The target is a DUF2796 domain-containing protein from a Gammaproteobacteria bacterium: MLTLLASAAVTAEQAHVHGSGEVNVAVDEEEVLVELRLTAADAFGFEHAPGDERQHRHVQRVAELLADPARLFTLSPAAECVARASDVDVPWLHDDDNSDPHTRSSGKAHGPAETAAARDHHDEEEHRDVHAEYHFDCGQPKRLRAIDVRVFERLPSVQRLRAQFVTAQRQGVVALTPDYHRLDL

The starting binder is a 68-residue minibinder: DEEEEEENERKLEILYELIQEYSGSMSPAAARRLRRLYERAKNEGDPQLRRFLIKLVFAVLRRELAKQ

Folding the sequences together gives this model.
Amino acid sequence: MLTLLASAAVTAEQAHVHGSGEVNVAVDEEEVLVELRLTAADAFGFEHAPGDERQHRHVQRVAELLADPARLFTLSPAAECVARASDVDVPWLHDDDNSDPHTRSSGKAHGPAETAAARDHHDEEEHRDVHAEYHFDCGQPKRLRAIDVRVFERLPSVQRLRAQFVTAQRQGVVALTPDYHRLDL
Amino acid sequence: DEEEEEENERKLEILYELIQEYSGSMSPAAARRLRRLYERAKNEGDPQLRRFLIKLVFAVLRRELAKQ
């Protein structure tokens, strides 16, 4: 008795395709600025607010990872770079704790003065991107040749990053993937 | 987009004024570095890259002033 169910393509909800993240790099002498922008799907593997304790812990784990740039970016060791500051903005990290439902979302982006802009972007969760900015000081800046982007091994939902870089000598745009994740400066 | 361009122009005006005001408080080399970076950001045509370059100029400015 062979029961073949039509493989309904419920393979996934119409989930968004992975791989829309960005890495921006600017270098001048000892100053290195790196920006990482990820969708929630790329950062967490889901695009909704965490619905249970397991997902909450996963958001926290991702936030802790993003707070440690040494796990995400390896700058040429000979350049002797040190992370000086990080500014990480992760959605859903704190908003639901204080247990006051009346105040949790008053700051949504649908202000009256911006009605025309707001009409096109009503999915707040789909615009809850992860943003991180990292500042490095390099003691031997002339030895900074490359940045190894380790984001793919640490955040497996990320499958592609558009990398844009600017140095004193040149600029460029490169597509990075798990198999090609070295950004040559 | 037009909002990003307006914000970039405002920040470039702020940067210009800060560099002018503090150029005497830093070495001549630091002042030249900052003017070069400012011009690079001002002449960038891509709004997203210009926004990022403006952040770099601010970061270098803060660093040079902290050396005082």

The site spans several target strands and adjoining loops. It includes acidic residues (Asp28, Glu29, Glu30, Glu31, Glu35, Glu133, Asp137), nonpolar ones (Val25, Ala26, Leu33, Val166) and neutral polar ones (Asn24, Gln164, Gln171). The binder meets it with helices 2 and 3. All structures and outcomes here come from computed predictions, with nothing measured. Each mutant is built on the current lead and compared with it, beginning with the starting binder.

Q: Binder Arg33, in helix 2, forms salt bridges with target Asp28, Glu29 and Glu30, hydrogen-bonds to the Asp28 backbone and rests against Glu29. Could Arg33Asn tighten the predicted hold?

A: No, the predicted hold is looser. Asn33 makes only a hydrogen bond to Asp28. A short, neutral amide probably cannot replace a long, positive side chain among these carboxylates.

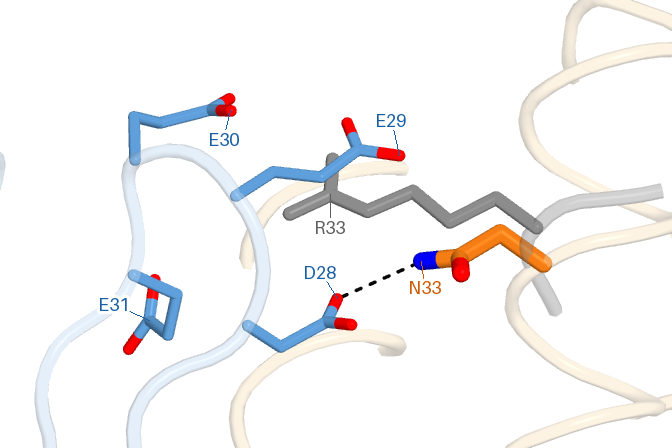
Arg33Asn beside target Asp28, Glu29, Glu30 and Glu31, with the old side chain gray, the new one orange and target residues blue. Here and below, any dashes link polar atoms that lie close in one sampled model; the text goes by what most predictions agree on, which may be fewer bonds.

Q: If Arg33Ser, at that same acidic loop, were the only difference from the current lead, would predicted binding stay the same?

A: No, it is predicted to fall sharply. Ser33 hydrogen-bonds to target Glu29, but the salt bridges vanish, and binder Leu49 and Arg63 lose packing contacts. Again, the missing charge and reach are the likely cause.

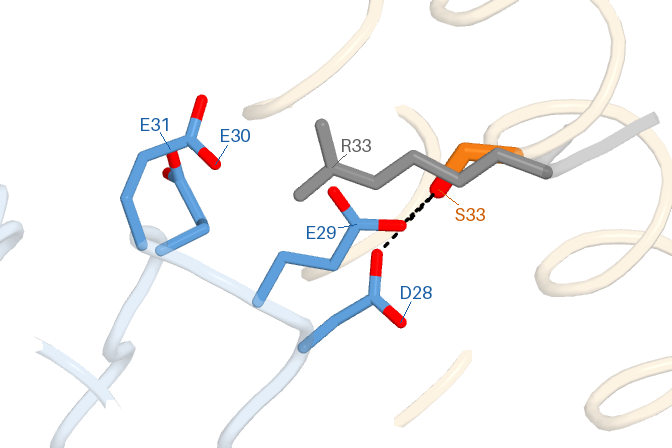
Arg33Ser with target Asp28, Glu29, Glu30 and Glu31.

Q: Binder Leu37 lies against target Asp28. Binder Arg63, in helix 3, pairs with target Glu30 and Asp137 and sits near the like-charged Arg84. True or false: Leu37Met with Arg63Lys impairs modelled recognition.

A: False; modelled recognition holds steady. Met37 still touches Asp28, while Lys63 keeps the salt bridges and adds one to Glu31. Both changes preserve the side chain's character, which may explain the tolerance. The current lead stays.

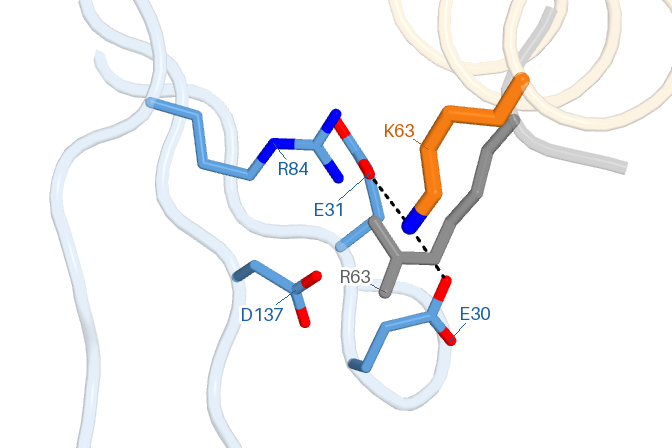
Arg63Lys with target Glu30, Glu31, Arg84 and Asp137.

Q: In helix 3, binder Leu49 contacts target Gln164 and Val166, while binder Arg51 pairs with target Glu35 near target Arg37. Could Leu49His with Arg51His give a tighter computed hold?

A: No, the computed hold loosens. His49 touches and hydrogen-bonds to Gln164 but leaves Val166, and His51 finds no stable partner. The lost nonpolar contact, the lost salt bridge or both could be responsible.

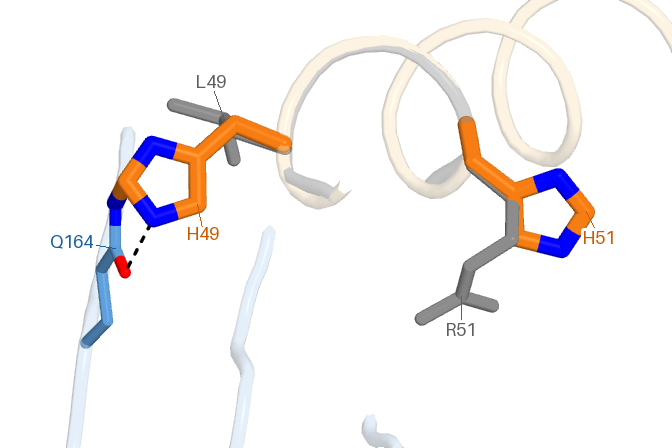
Leu49His and Arg51His with target Gln164, the old binder laid onto the new pose.

Q: If Arg51Tyr alone replaced the arginine that pairs with target Glu35, would predicted binding be unchanged?

A: Yes, it is predicted to stay about the same. Tyr51 hydrogen-bonds to target Glu133, and neither it nor binder Lys55 now pairs with Glu35. The new bond and relief from repulsion by target Arg37 may offset those losses. The change is not kept.

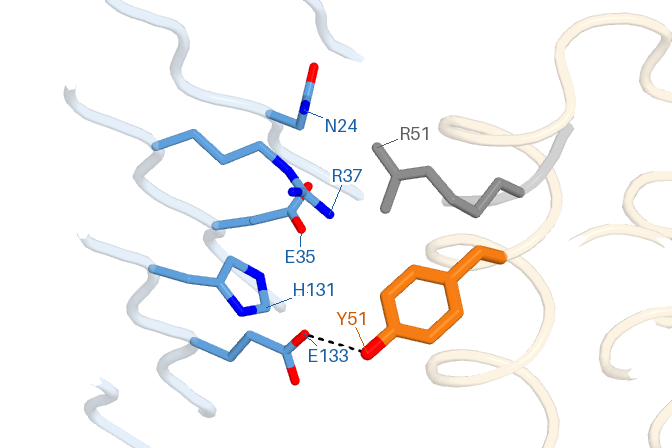
Arg51Tyr with target Glu35, Arg37 and Glu133.

Q: Binder Arg33 engages target Asp28, Glu29 and Glu30, and binder Arg51 engages Glu35. True or false: Arg33Tyr with Arg51Met impairs predicted recognition.

A: True, predicted recognition is badly impaired. The mutant cannot be placed reliably on the target, so its contacts are unknown. Earlier single changes make position 33 the likelier culprit, but this pair does not isolate it.

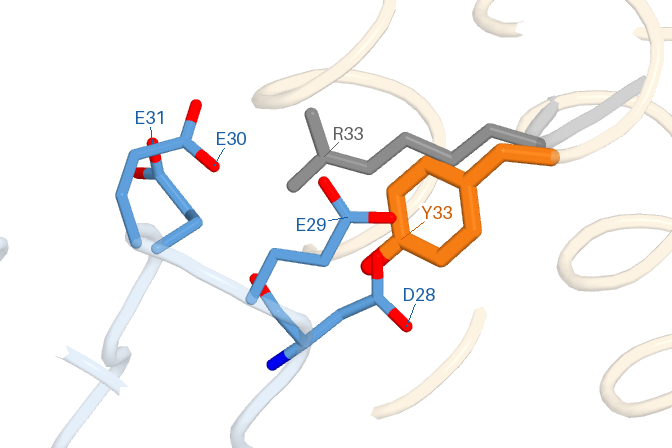
Arg33Tyr near target Asp28, Glu29, Glu30 and Glu31, the mutant laid onto the earlier design's pose.

Q: Binder Phe52, in helix 3, lies across target Asn24, Val25, Ala26, Leu33, Val34 and Glu35. Could Phe52Tyr tighten the modelled hold?

A: No, the modelled hold is looser. Tyr52 touches and hydrogen-bonds to Asn24 but gives up the rest of the patch. The added hydroxyl probably fits poorly on this largely nonpolar surface, displacing the ring.

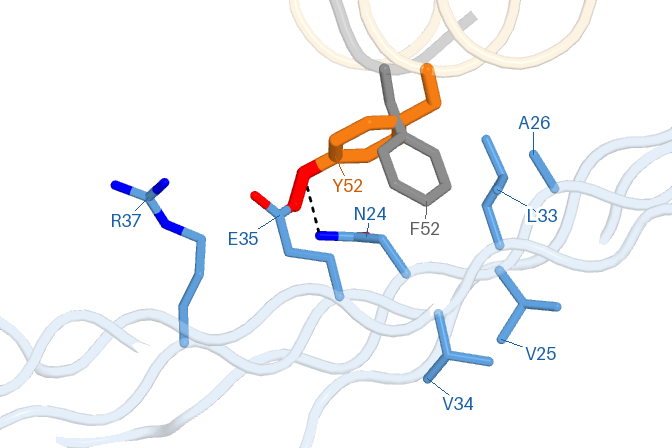
Phe52Tyr with target Asn24, Val25, Ala26, Leu33, Val34 and Glu35.

Q: Binder Leu53 rests on target Val166. With Leu53Tyr as the only difference, would computed binding remain the same?

A: Yes, computed binding is about the same. Tyr53 also rests on Val166, suggesting that there is room for a ring but little to gain from one. The current lead stays.

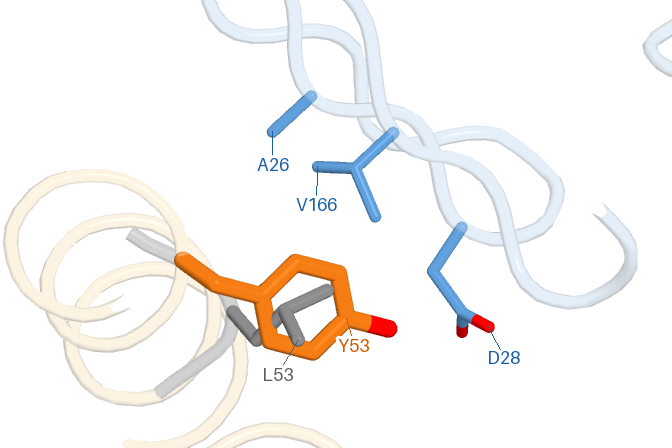
Leu53Tyr with target Ala26, Asp28 and Val166.

Q: Binder Phe52 covers the strand surface around target Ala26 and Leu33. True or false: Phe52Met impairs predicted recognition.

A: False; predicted recognition improves, and this mutant becomes the current lead. Met52 keeps the whole patch except Val34. Elsewhere, binder Leu56 reaches target Asp28, and binder Glu44 takes over the hydrogen bond to target Gln171 as binder Arg40 moves to the Thr167 backbone. A flexible, nonpolar side chain may let the helix settle better than either ring does.

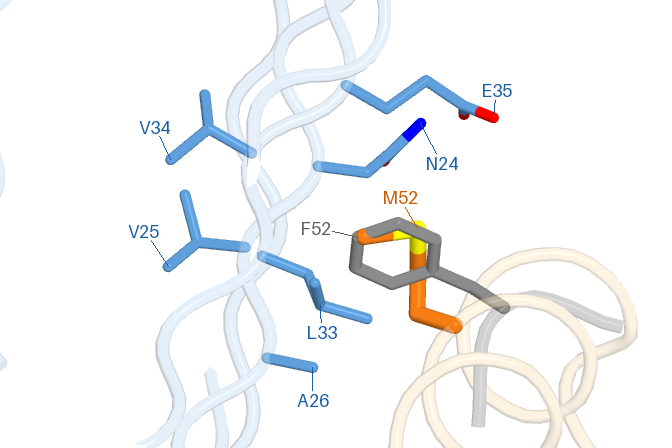
Phe52Met with target Asn24, Val25, Ala26, Leu33, Val34 and Glu35.

Q: Binder Glu44, in a loop, hydrogen-bonds to target Gln171, and binder Lys55 forms salt bridges with target Glu35 and Glu133. Could Glu44Arg with Lys55Arg tighten the predicted hold?

A: No, it is predicted to loosen. Both arginines keep those interactions, so the contacts offer little explanation. Arg55 lies close to target Arg37 and may be repelled, but the charge reversal at position 44 could also matter.

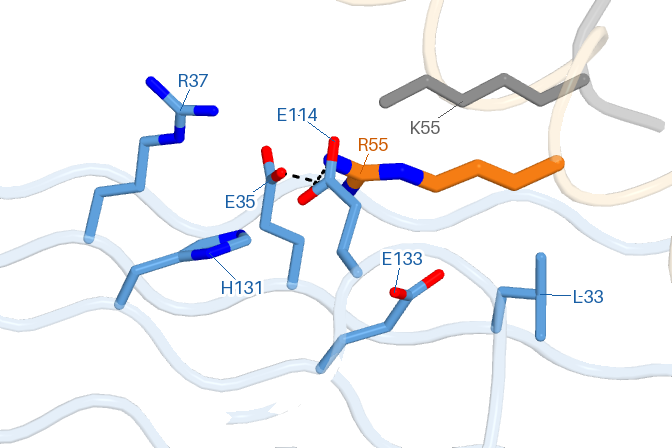
Lys55Arg with target Leu33, Glu35, Arg37 and Glu133.

Q: Binder Arg33 pairs with the acidic loop, while binder Ala59 only grazes target Glu31 and His135. With Arg33His and Ala59Asn together, would modelled binding stay the same?

A: No, modelled binding decreases. His33 hydrogen-bonds to target Asp28 and Glu29, and Asn59 leans on Glu31. The salt bridges at position 33 disappear, as do those from binder Arg36 to Asp28 and binder Arg63 to Asp137. A mostly uncharged histidine fits the earlier losses at position 33, though Asn59 may contribute.

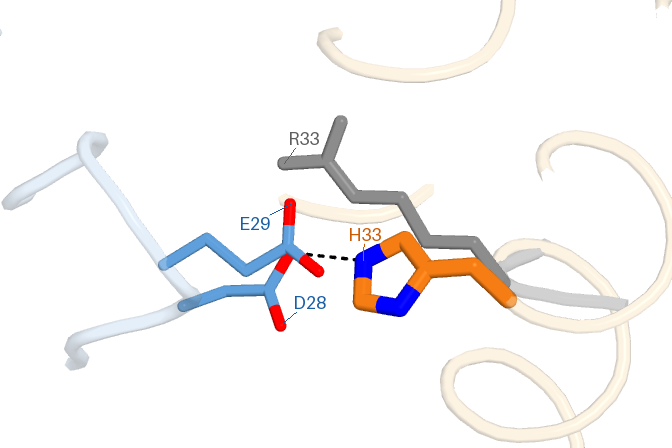
Arg33His with target Asp28 and Glu29, the old binder laid onto the new pose.

Q: Binder Leu37 touches target Asp28, and binder Leu56 sits on target Ala26, Val27, Asp28, Glu31 and Leu33. True or false: Leu37Lys with Leu56Tyr impairs computed recognition.

A: True, computed recognition suffers greatly, and no dependable binding arrangement emerges. Tyrosine may be too bulky for the snug spot at position 56, or lysine may disturb packing at 37. The effects cannot be separated.

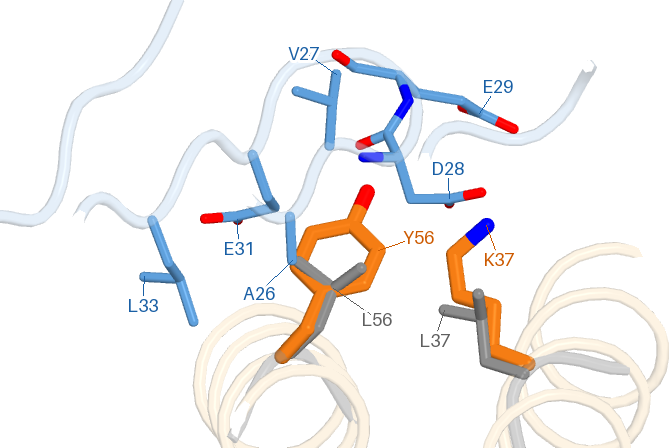
Leu56Tyr and Leu37Lys near target Ala26, Val27, Asp28, Glu31 and Leu33, the mutant laid onto the earlier design's pose.

Q: Could Arg33Phe, replacing the binder arginine that pairs with target Asp28, Glu29 and Glu30, give a tighter predicted hold?

A: No, the predicted hold is far looser, and the mutant's position on the target is uncertain. Phenylalanine offers these carboxylates neither charge nor hydrogen bonds, so size alone seems no substitute for arginine.

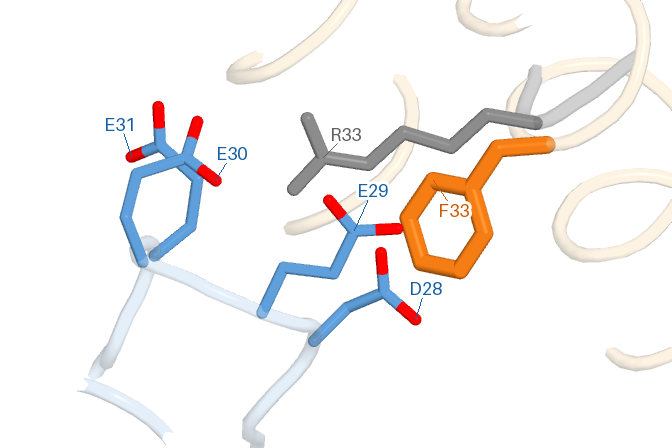
Arg33Phe near target Asp28, Glu29, Glu30 and Glu31, the mutant laid onto the earlier design's pose.

Q: Binder Arg36 forms salt bridges with target Asp28 and Glu29, and binder Leu37 rests on Asp28. With Arg36Tyr and Leu37Phe as the only differences, would predicted binding remain the same?

A: No, predicted binding drops steeply. The binder shifts, with Tyr36 against target Ala168 and Phe37 against Asp28, Val166, Thr167 and Ala168. The salt bridges at position 36 are gone, and binder Arg33 loses its backbone hydrogen bond and its pairing with Glu30. The new packing apparently cannot repay these polar losses, though neither change can be singled out.

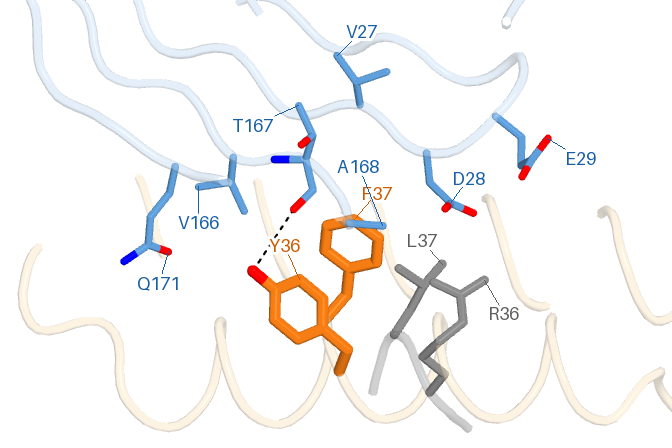
Leu37Phe and Arg36Tyr with target Asp28, Glu29, Val166, Thr167 and Ala168.

Q: In helix 3, binder Gln48 only brushes target Glu22, Asn24 and Gln164, and binder Val60 scarcely reaches target Glu31. True or false: Gln48Thr with Val60Ile impairs modelled recognition.

A: False; modelled recognition improves, making this mutant the current lead. Thr48 settles against Asn24 and Gln164, Ile60 reaches Glu31, and binder Leu49 adds contact with target Phe165, although some packing is lost elsewhere. A compact threonine and a slightly longer isoleucine may fill gaps at either end of the helix's contact face. The credit belongs to the pair.

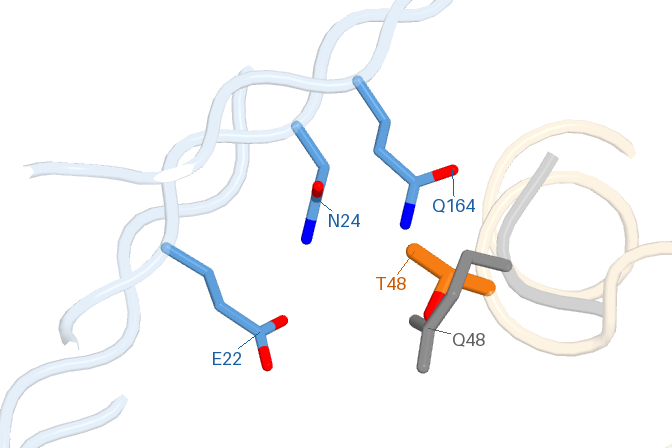
Gln48Thr with target Glu22, Asn24 and Gln164.

The best design overall carries Gln48Thr, Phe52Met and Val60Ile. It is predicted to bind better than the starting binder, with a confidently modelled interface.

Its sequence is: DEEEEEENERKLEILYELIQEYSGSMSPAAARRLRRLYERAKNEGDPTLRRMLIKLVFAILRRELAKQ

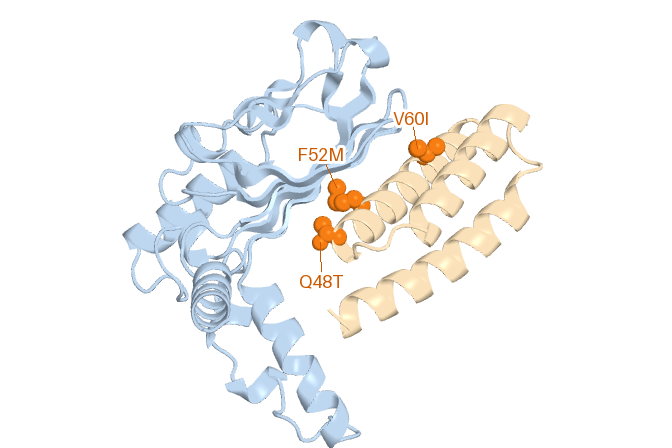
The whole final complex, with the target pale blue, the binder pale orange and the side chains changed from the start as orange spheres.

For this target, the predictions favor long, positive side chains facing Asp28, Glu29 and Glu30. Binder Arg33 is the clearest case, since every mutant lacking it fares worse, and binder Arg36 appears to support it. Binder position 63 pairs with nearby acids as either arginine or lysine. Binder Lys55 pairs with target Glu35 and Glu133, while position 51 can trade its charge for tyrosine.

Over the strands, the predictions favor nonpolar side chains that fit closely. Methionine does best of those tried at binder position 52, over target Ala26 and Leu33. Leucines at binder positions 37, 49, 53 and 56 complete this face, with tyrosine tolerated at 53, and Thr48 and Ile60 together help at its edges.

The predictions argue against removing the charge at binder position 33 or placing tyrosine at 52. Less firmly, because these changes come only in pairs, they also argue against rings at 36 and 37, lysine at 37, histidine at 49, tyrosine at 56, and arginines at 44 and 55.